# Substitutions in a nanobody designed against a response regulator

The target was a response regulator from an uncultured Tateyamaria species, possibly a single domain of it: MSGRKIVLVDDDEAYLAALAGELRGDASVHTFGRVVDCLEFLKQKGENVDIICVDLFMPDVQGVDWQLSGLSTIKQIREIYREDAPVIGVLSGMDAVVHIHTCLKNGADWFIEKRFDVKSVADQLLEKPLQPTAVNA

The starting nanobody, numbered sequentially along its chain, was: EVQLVESGGGLVQPGGSLRLSCAASGRTTSNMLMGWFRQAPGQEREFVALIDWSDGRTDYSDSAKGRFTISRDNAKNTVYLQMNSLKPEDTGVYFCAAIPLGIIIRPYWGQGTQVTVSS

All structures and binding effects described here were inferred by computation, not observed in experiments.

1. Changing D to T at position 59 in CDR2 and R to P at position 106 in CDR3 lowered predicted affinity relative to the starting design. The binder's D59 had hydrogen-bonded to target H101, while R106 had lain against target W110 and K128 and hydrogen-bonded to Q131. The variant could not be placed reliably, and either change might have been responsible.

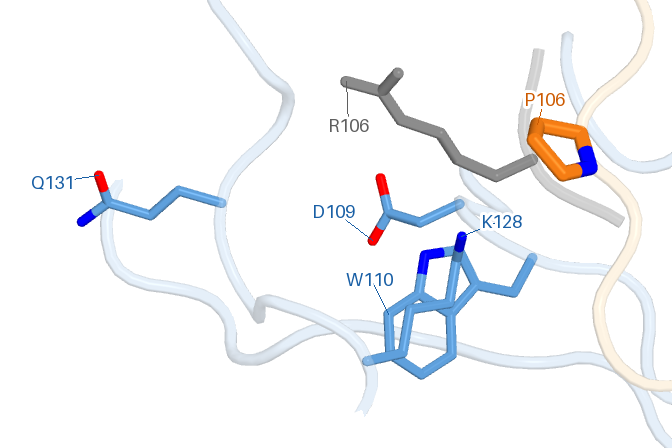
R to P at position 106 near target D109, W110, K128 and Q131, with the old side chain gray, the new one orange and target residues blue. Only one of the repeated predictions is pictured each time, with dashes for its possible hydrogen bonds; only those that persist from model to model count as bonds in the text.

2. With L to K at position 50 in CDR2 and I to S at position 104 in CDR3, predicted binding was greatly reduced, and no dependable pose emerged. L50 had only grazed target H101, but I104 had nestled among target W110, I112, Q124, L125 and K128. A small polar serine would probably leave that largely hydrophobic patch uncovered, although the lysine may also have contributed.

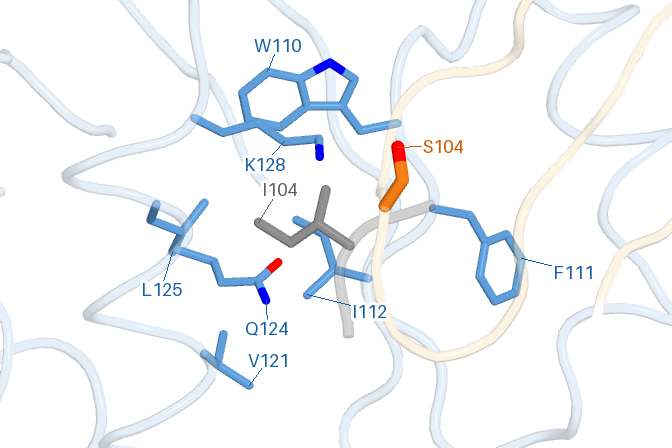
I to S at position 104, overlaid on the earlier pose, with target W110, I112, Q124 and L125.

3. Substituting D to R at position 52 in CDR2 left predicted binding essentially unchanged. The aspartate had made no consistent contact, and the arginine merely brushed target V97, finding no charged partner in this pose. The starting design remained the current lead.

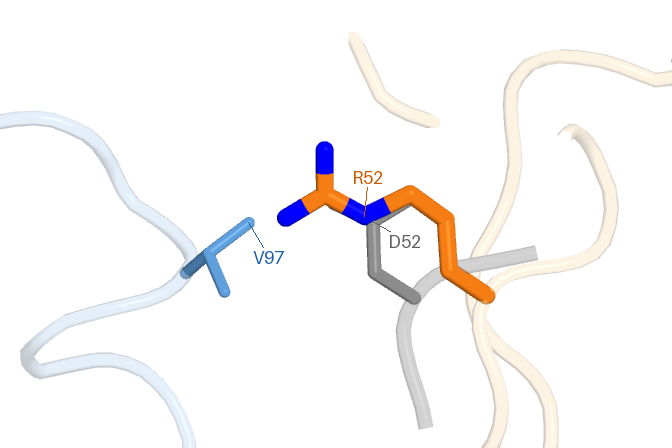
D to R at position 52, beside target V97.

4. D to R at position 52, I to V at position 103 and R to P at position 106 together scored above the starting design and became the current lead. The binder shifted, and R52 now formed salt bridges with target D95 and E113, despite the like charge of target R115 nearby. Binder R57 also paired with D95. In CDR3, V103 kept the contact with target Q124 but gave up F116, S120, V121 and a backbone bond to E113, while P106 rested on target T133. Binder I105 lost its backbone pairing with target F111. Since R52 alone had been neutral, the gain seemed to depend on the rearrangement, which brought it to acidic partners.

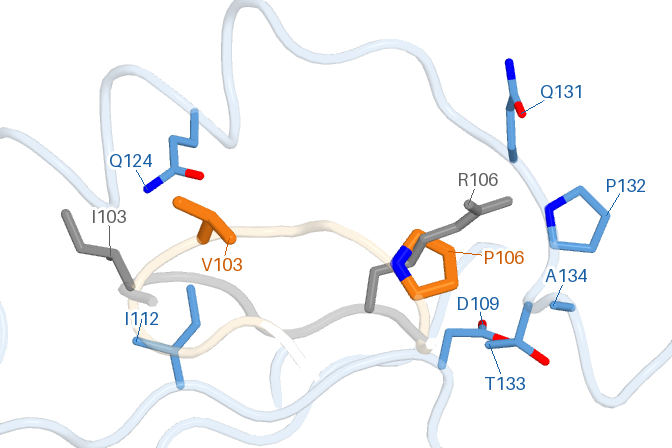
I to V at position 103 and R to P at position 106, with target D109, I112, Q124 and T133.

5. Predicted affinity rose again with S to D at position 30 in CDR1 and G to D at position 102 in CDR3, and both were kept. Neither residue at position 30 touched the target consistently. D102 retained the glycine's backbone hydrogen bond to target Q124 and added packing against F116. Next door, binder L101 gained a backbone bond to target E113, and binder L33 reached target I100. A better-seated CDR3 was a plausible cause, though the substitutions were not separated.

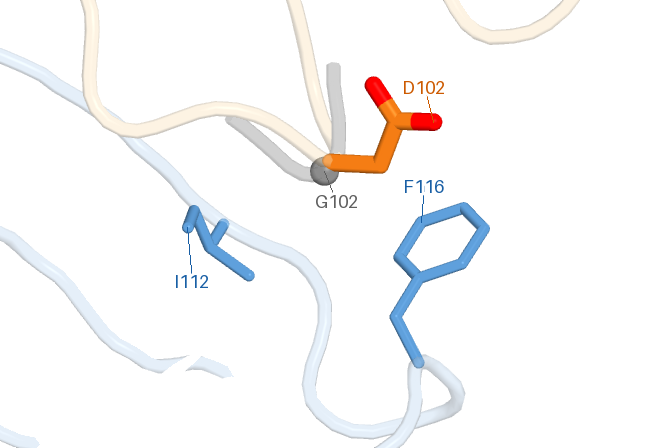
G to D at position 102, with target I112 and F116.

6. D to K at position 59 scored far below the current lead. The aspartate had been lying against target V97, whereas the lysine variant had no trustworthy pose. This single change suggested that a long, positive side chain was poorly accommodated beside that target helix.

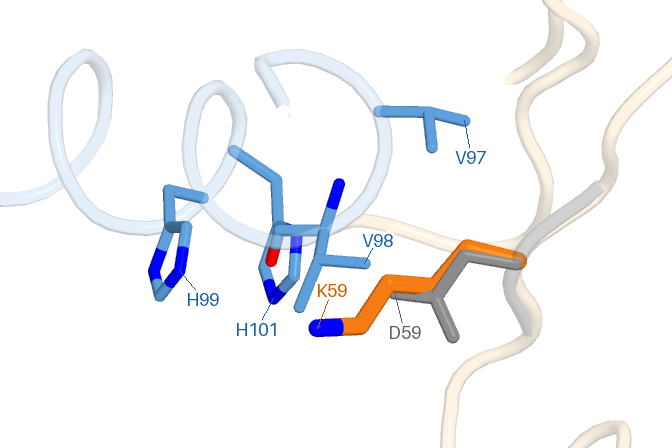
D to K at position 59, overlaid on the earlier pose, with target V97, V98, H99 and H101.

7. Reverting P to R at position 106 made the modelled interface deteriorate sharply. Proline had only skimmed target D109, and arginine regained packing on W110. However, binder L101 lost its backbone bond to target E113, and binder N31 and D59 came away from target F116 and V97. Proline's value in this arrangement probably lay in restricting the shape of CDR3 more than in its own contacts.

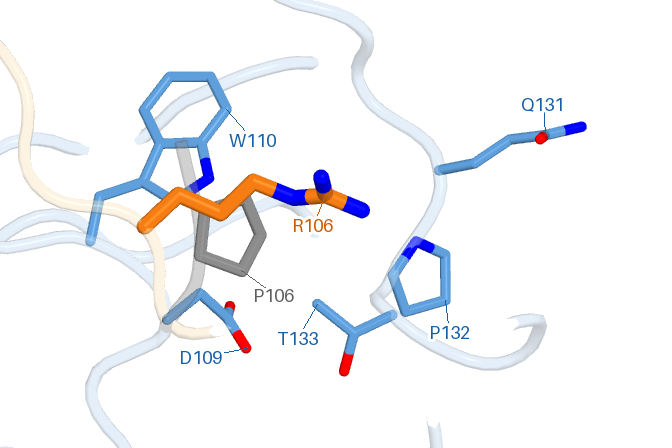
P to R at position 106, with target D109, W110, Q131 and T133.

8. Predicted binding was reduced by R to S at position 57 in CDR2 combined with D to G at position 102. Serine could not replace the arginine's salt bridge to target D95 and hardly reached V97. Glycine kept the backbone bond to target Q124 but lost F116, and the bond between binder L101 and target E113 disappeared too. Either truncation could have accounted for the decline.

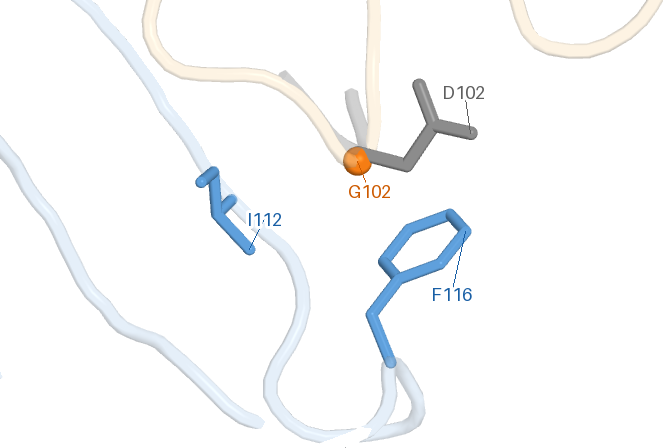
D to G at position 102, next to target I112 and F116.

9. The combination of D to L at position 59, I to K at position 104 and I to M at position 105 gave much lower predicted affinity, with no credible pose. D59 had contacted target V97, and I105 had been only marginally engaged. The likeliest problem was putting a charge where I104 had covered target W110, I112 and L125, although the other changes could not be excluded.

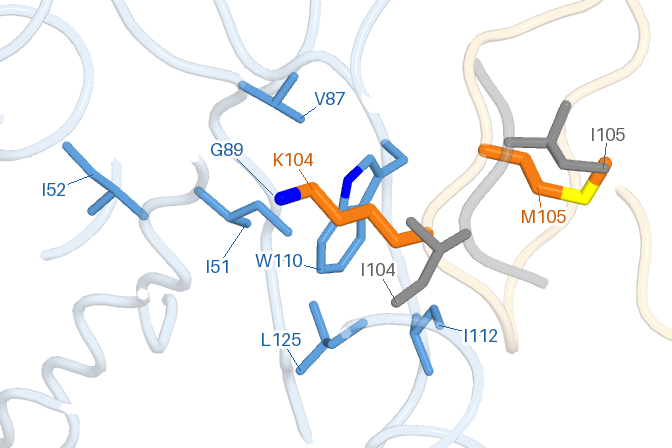
I to K at position 104 and I to M at position 105, overlaid on the earlier pose, with target W110, I112 and L125.

10. The modelled interface improved with L to F at position 50 and D to T at position 59, giving a new lead. Leucine had made only glancing contacts, whereas the larger phenylalanine packed against target I100 and H101. T59 settled on target V98 in place of V97. Binder R52 exchanged its D95 salt bridge for a hydrogen bond to the backbone of target M94, and binder I99 reached target F111. Both new side chains appeared to suit the largely nonpolar helix face. T59 had also featured in the lower-scoring pair of trial 1, so its effect may have depended on context.

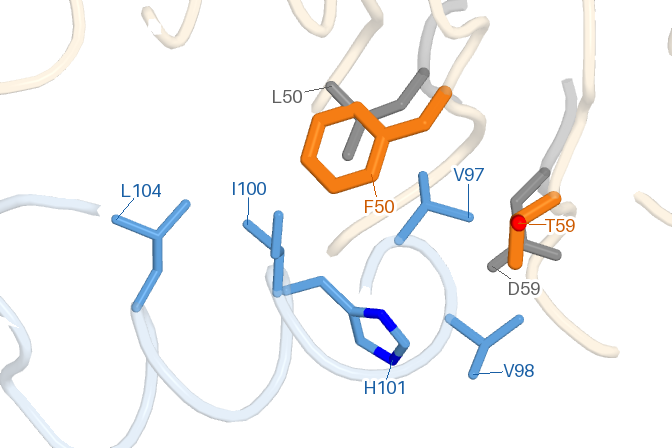
L to F at position 50 and D to T at position 59, with target V97, V98, I100 and H101.

11. W to L at position 53 in CDR2 raised predicted affinity and was carried forward. Neither side chain made a persistent contact with the target, and the only contact change was the loss of a hydrogen bond from binder N31 to target R115. The contacts did not explain the gain.

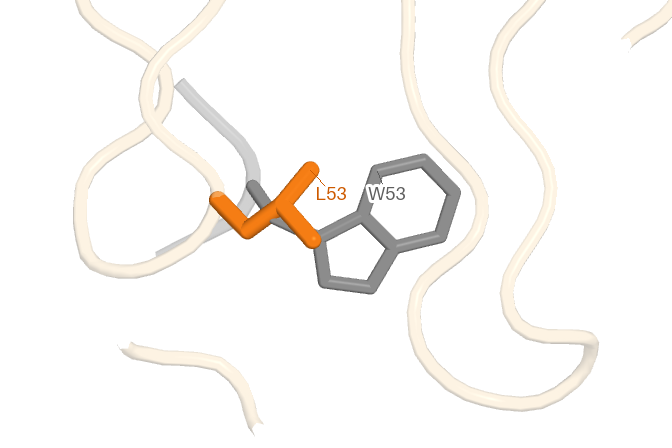
W to L at position 53, with no target residue close enough to be drawn.

12. Pairing R to Y at position 57 with P to T at position 106 greatly reduced predicted binding. Tyrosine still touched target V97 but could not form the salt bridge to D95, and T106 leaned on target K128. The pose moved: binder V103 gained target F116, S120 and V121, while binder N31, L33 and R52 lost their contacts with target F116, I100 and M94, respectively. Removing both a charge pair and the proline's constraint may have let the binder slip.

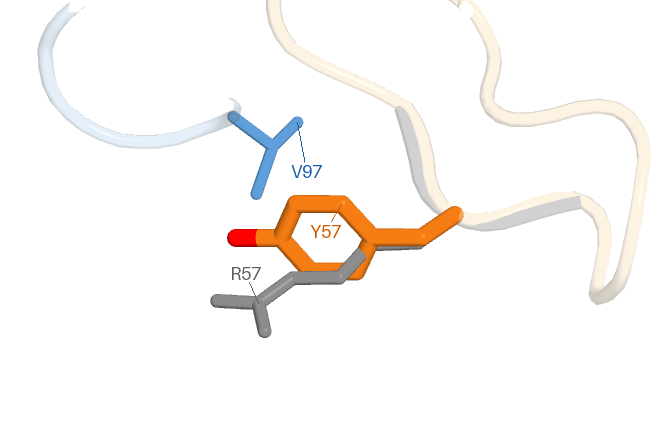
R to Y at position 57 near target V97, with the previous binder overlaid on the new pose.

13. R to S at position 57 and D to G at position 102, now applied to the current lead, scored far below it. This time the binder could not be positioned with confidence. As in trial 8, the changes removed the side chains that met target D95 and F116, suggesting that at least one still mattered.

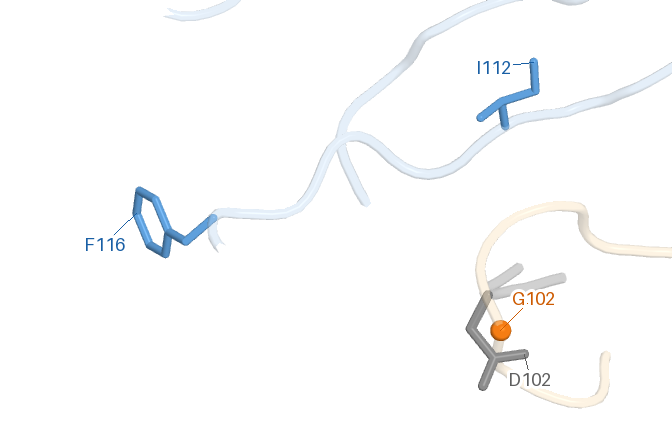
D to G at position 102, shown with target I112 and F116.

14. Predicted affinity fell steeply with three CDR3 substitutions: I to Y at position 99, D to N at position 102 and I to Y at position 104. The original residues had packed against target F111, F116 and the W110 patch, respectively. With no reliable pose the cause stayed uncertain, but two bulky tyrosines may have crowded sites that fitted isoleucine.

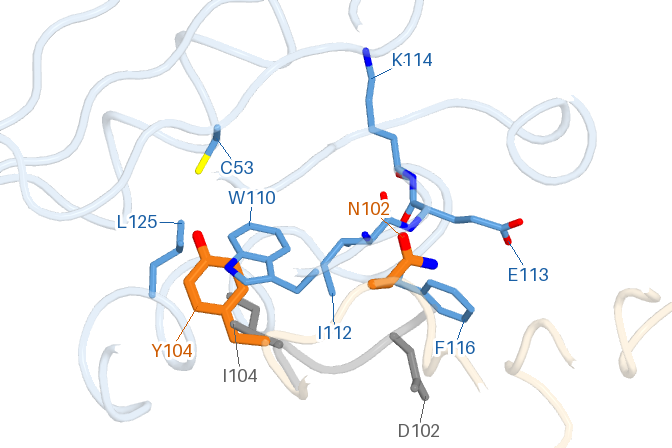
I to Y at position 104 and D to N at position 102, overlaid on the earlier pose, with target W110, I112, F116 and L125.

15. After L to K at position 33 in CDR1 and T to I at position 59, predicted binding was much weaker and the pose unresolved. L33 had covered target V97 and I100, and T59 had touched V98. Burying a lysine against those aliphatic residues would probably be costly, though the isoleucine was not tested separately.

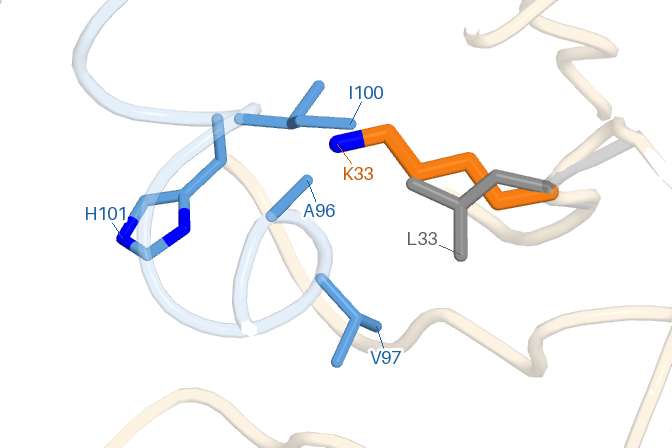
L to K at position 33, overlaid on the earlier pose, with target A96, V97, I100 and H101.

16. Restoring two starting residues, through F to L at position 50 and R to D at position 52, lowered predicted affinity greatly and left no convincing pose. The ring against target I100 and H101 was gone, as was the arginine that engaged target M94 and E113. An aspartate facing E113 might also have replaced attraction with repulsion.

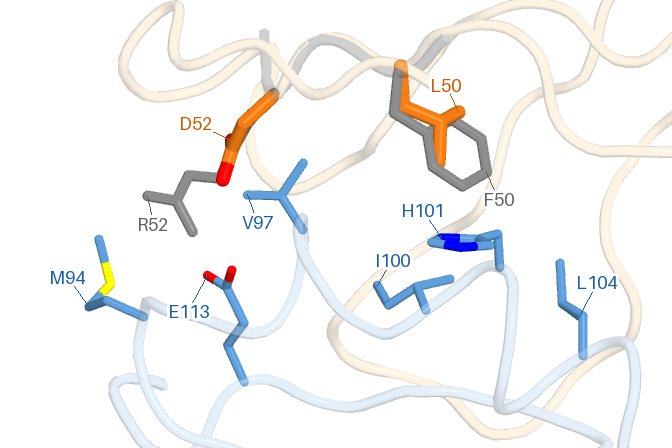
F to L at position 50 and R to D at position 52, overlaid on the earlier pose, with target M94, I100, H101 and E113.

17. On its own, L to T at position 101 in CDR3 caused the modelled interface to deteriorate markedly. Threonine preserved the packing and backbone bond with target E113 and also touched A96. Elsewhere, binder R52 left target M94 and regained D95, and binder T59 lost target V98. These exchanges did not clearly explain so large a drop, but a shorter, beta-branched residue may have filled the site less well.

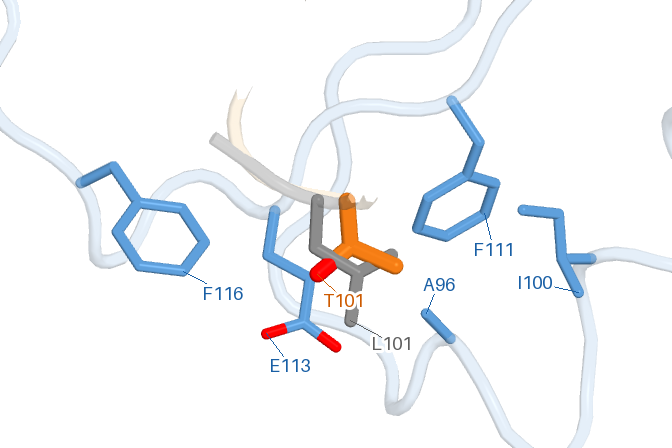
L to T at position 101, with target A96, I100, F111, E113 and F116.

18. L to V at position 101 with P to R at position 107, both in CDR3, scored far below the current lead, and the variant's placement was uncertain. L101 had paired with target E113, and P107 had rested on target L104. Valine shares threonine's short, branched shape and may have fitted poorly for the same reason, while arginine would have brought charge to a hydrophobic contact.

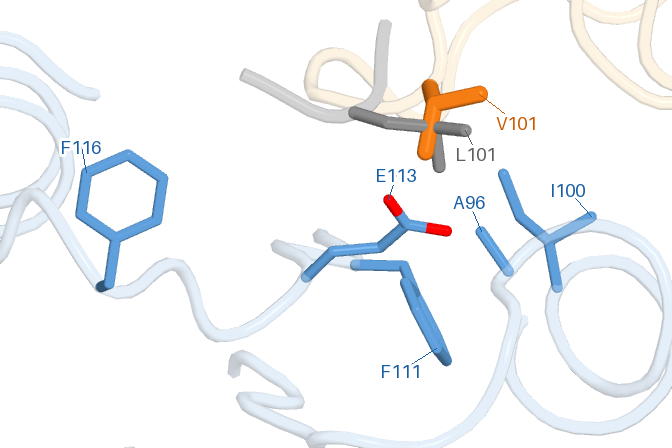
L to V at position 101, with target A96, I100, F111, E113 and F116.

The best design was the one from trial 11, which had a confidently modelled interface and far higher predicted affinity than the start. It carried D30, F50, R52, L53, T59, D102, V103 and P106: EVQLVESGGGLVQPGGSLRLSCAASGRTTDNMLMGWFRQAPGQEREFVAFIRLSDGRTTYSDSAKGRFTISRDNAKNTVYLQMNSLKPEDTGVYFCAAIPLDVIIPPYWGQGTQVTVSS

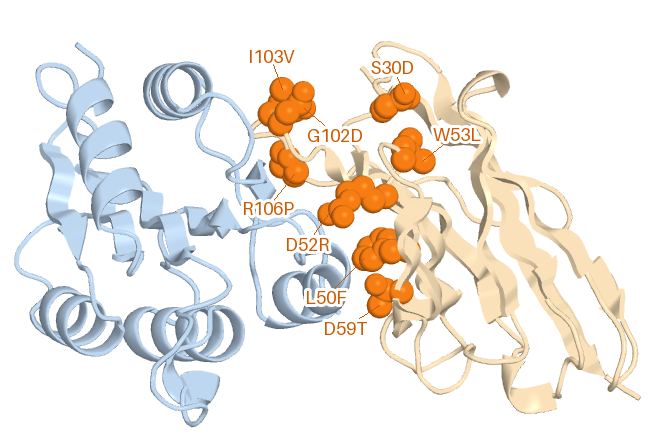
The final complex, with the target pale blue, the binder pale orange and side chains that differ from the start as orange spheres.

For this target, the predictions favored hydrophobic cover on two surfaces. Binder L33, F47, F50 and T59 met the target helix bearing V97, V98, I100 and H101, with an aromatic ring at position 50 and a small neutral residue at 59. In CDR3, aliphatic I104 covered target W110, I112 and L125, I99 met F111, and P107 met L104. Alongside these, binder R52 and R57 supplied positive partners for target E113 and D95. Backbone hydrogen bonds ran from binder L101 to target E113 and from binder D102 and I104 to target Q124, with D102 also packing on F116.

The clearest preferences, from single substitutions, were leucine over threonine at 101, proline over arginine at 106, leucine over tryptophan at 53, and no lysine at 59. Combined substitutions argued more tentatively against lysine at 33, serine, lysine or tyrosine at 104, glycine at 102, and removing either arginine from positions 52 and 57.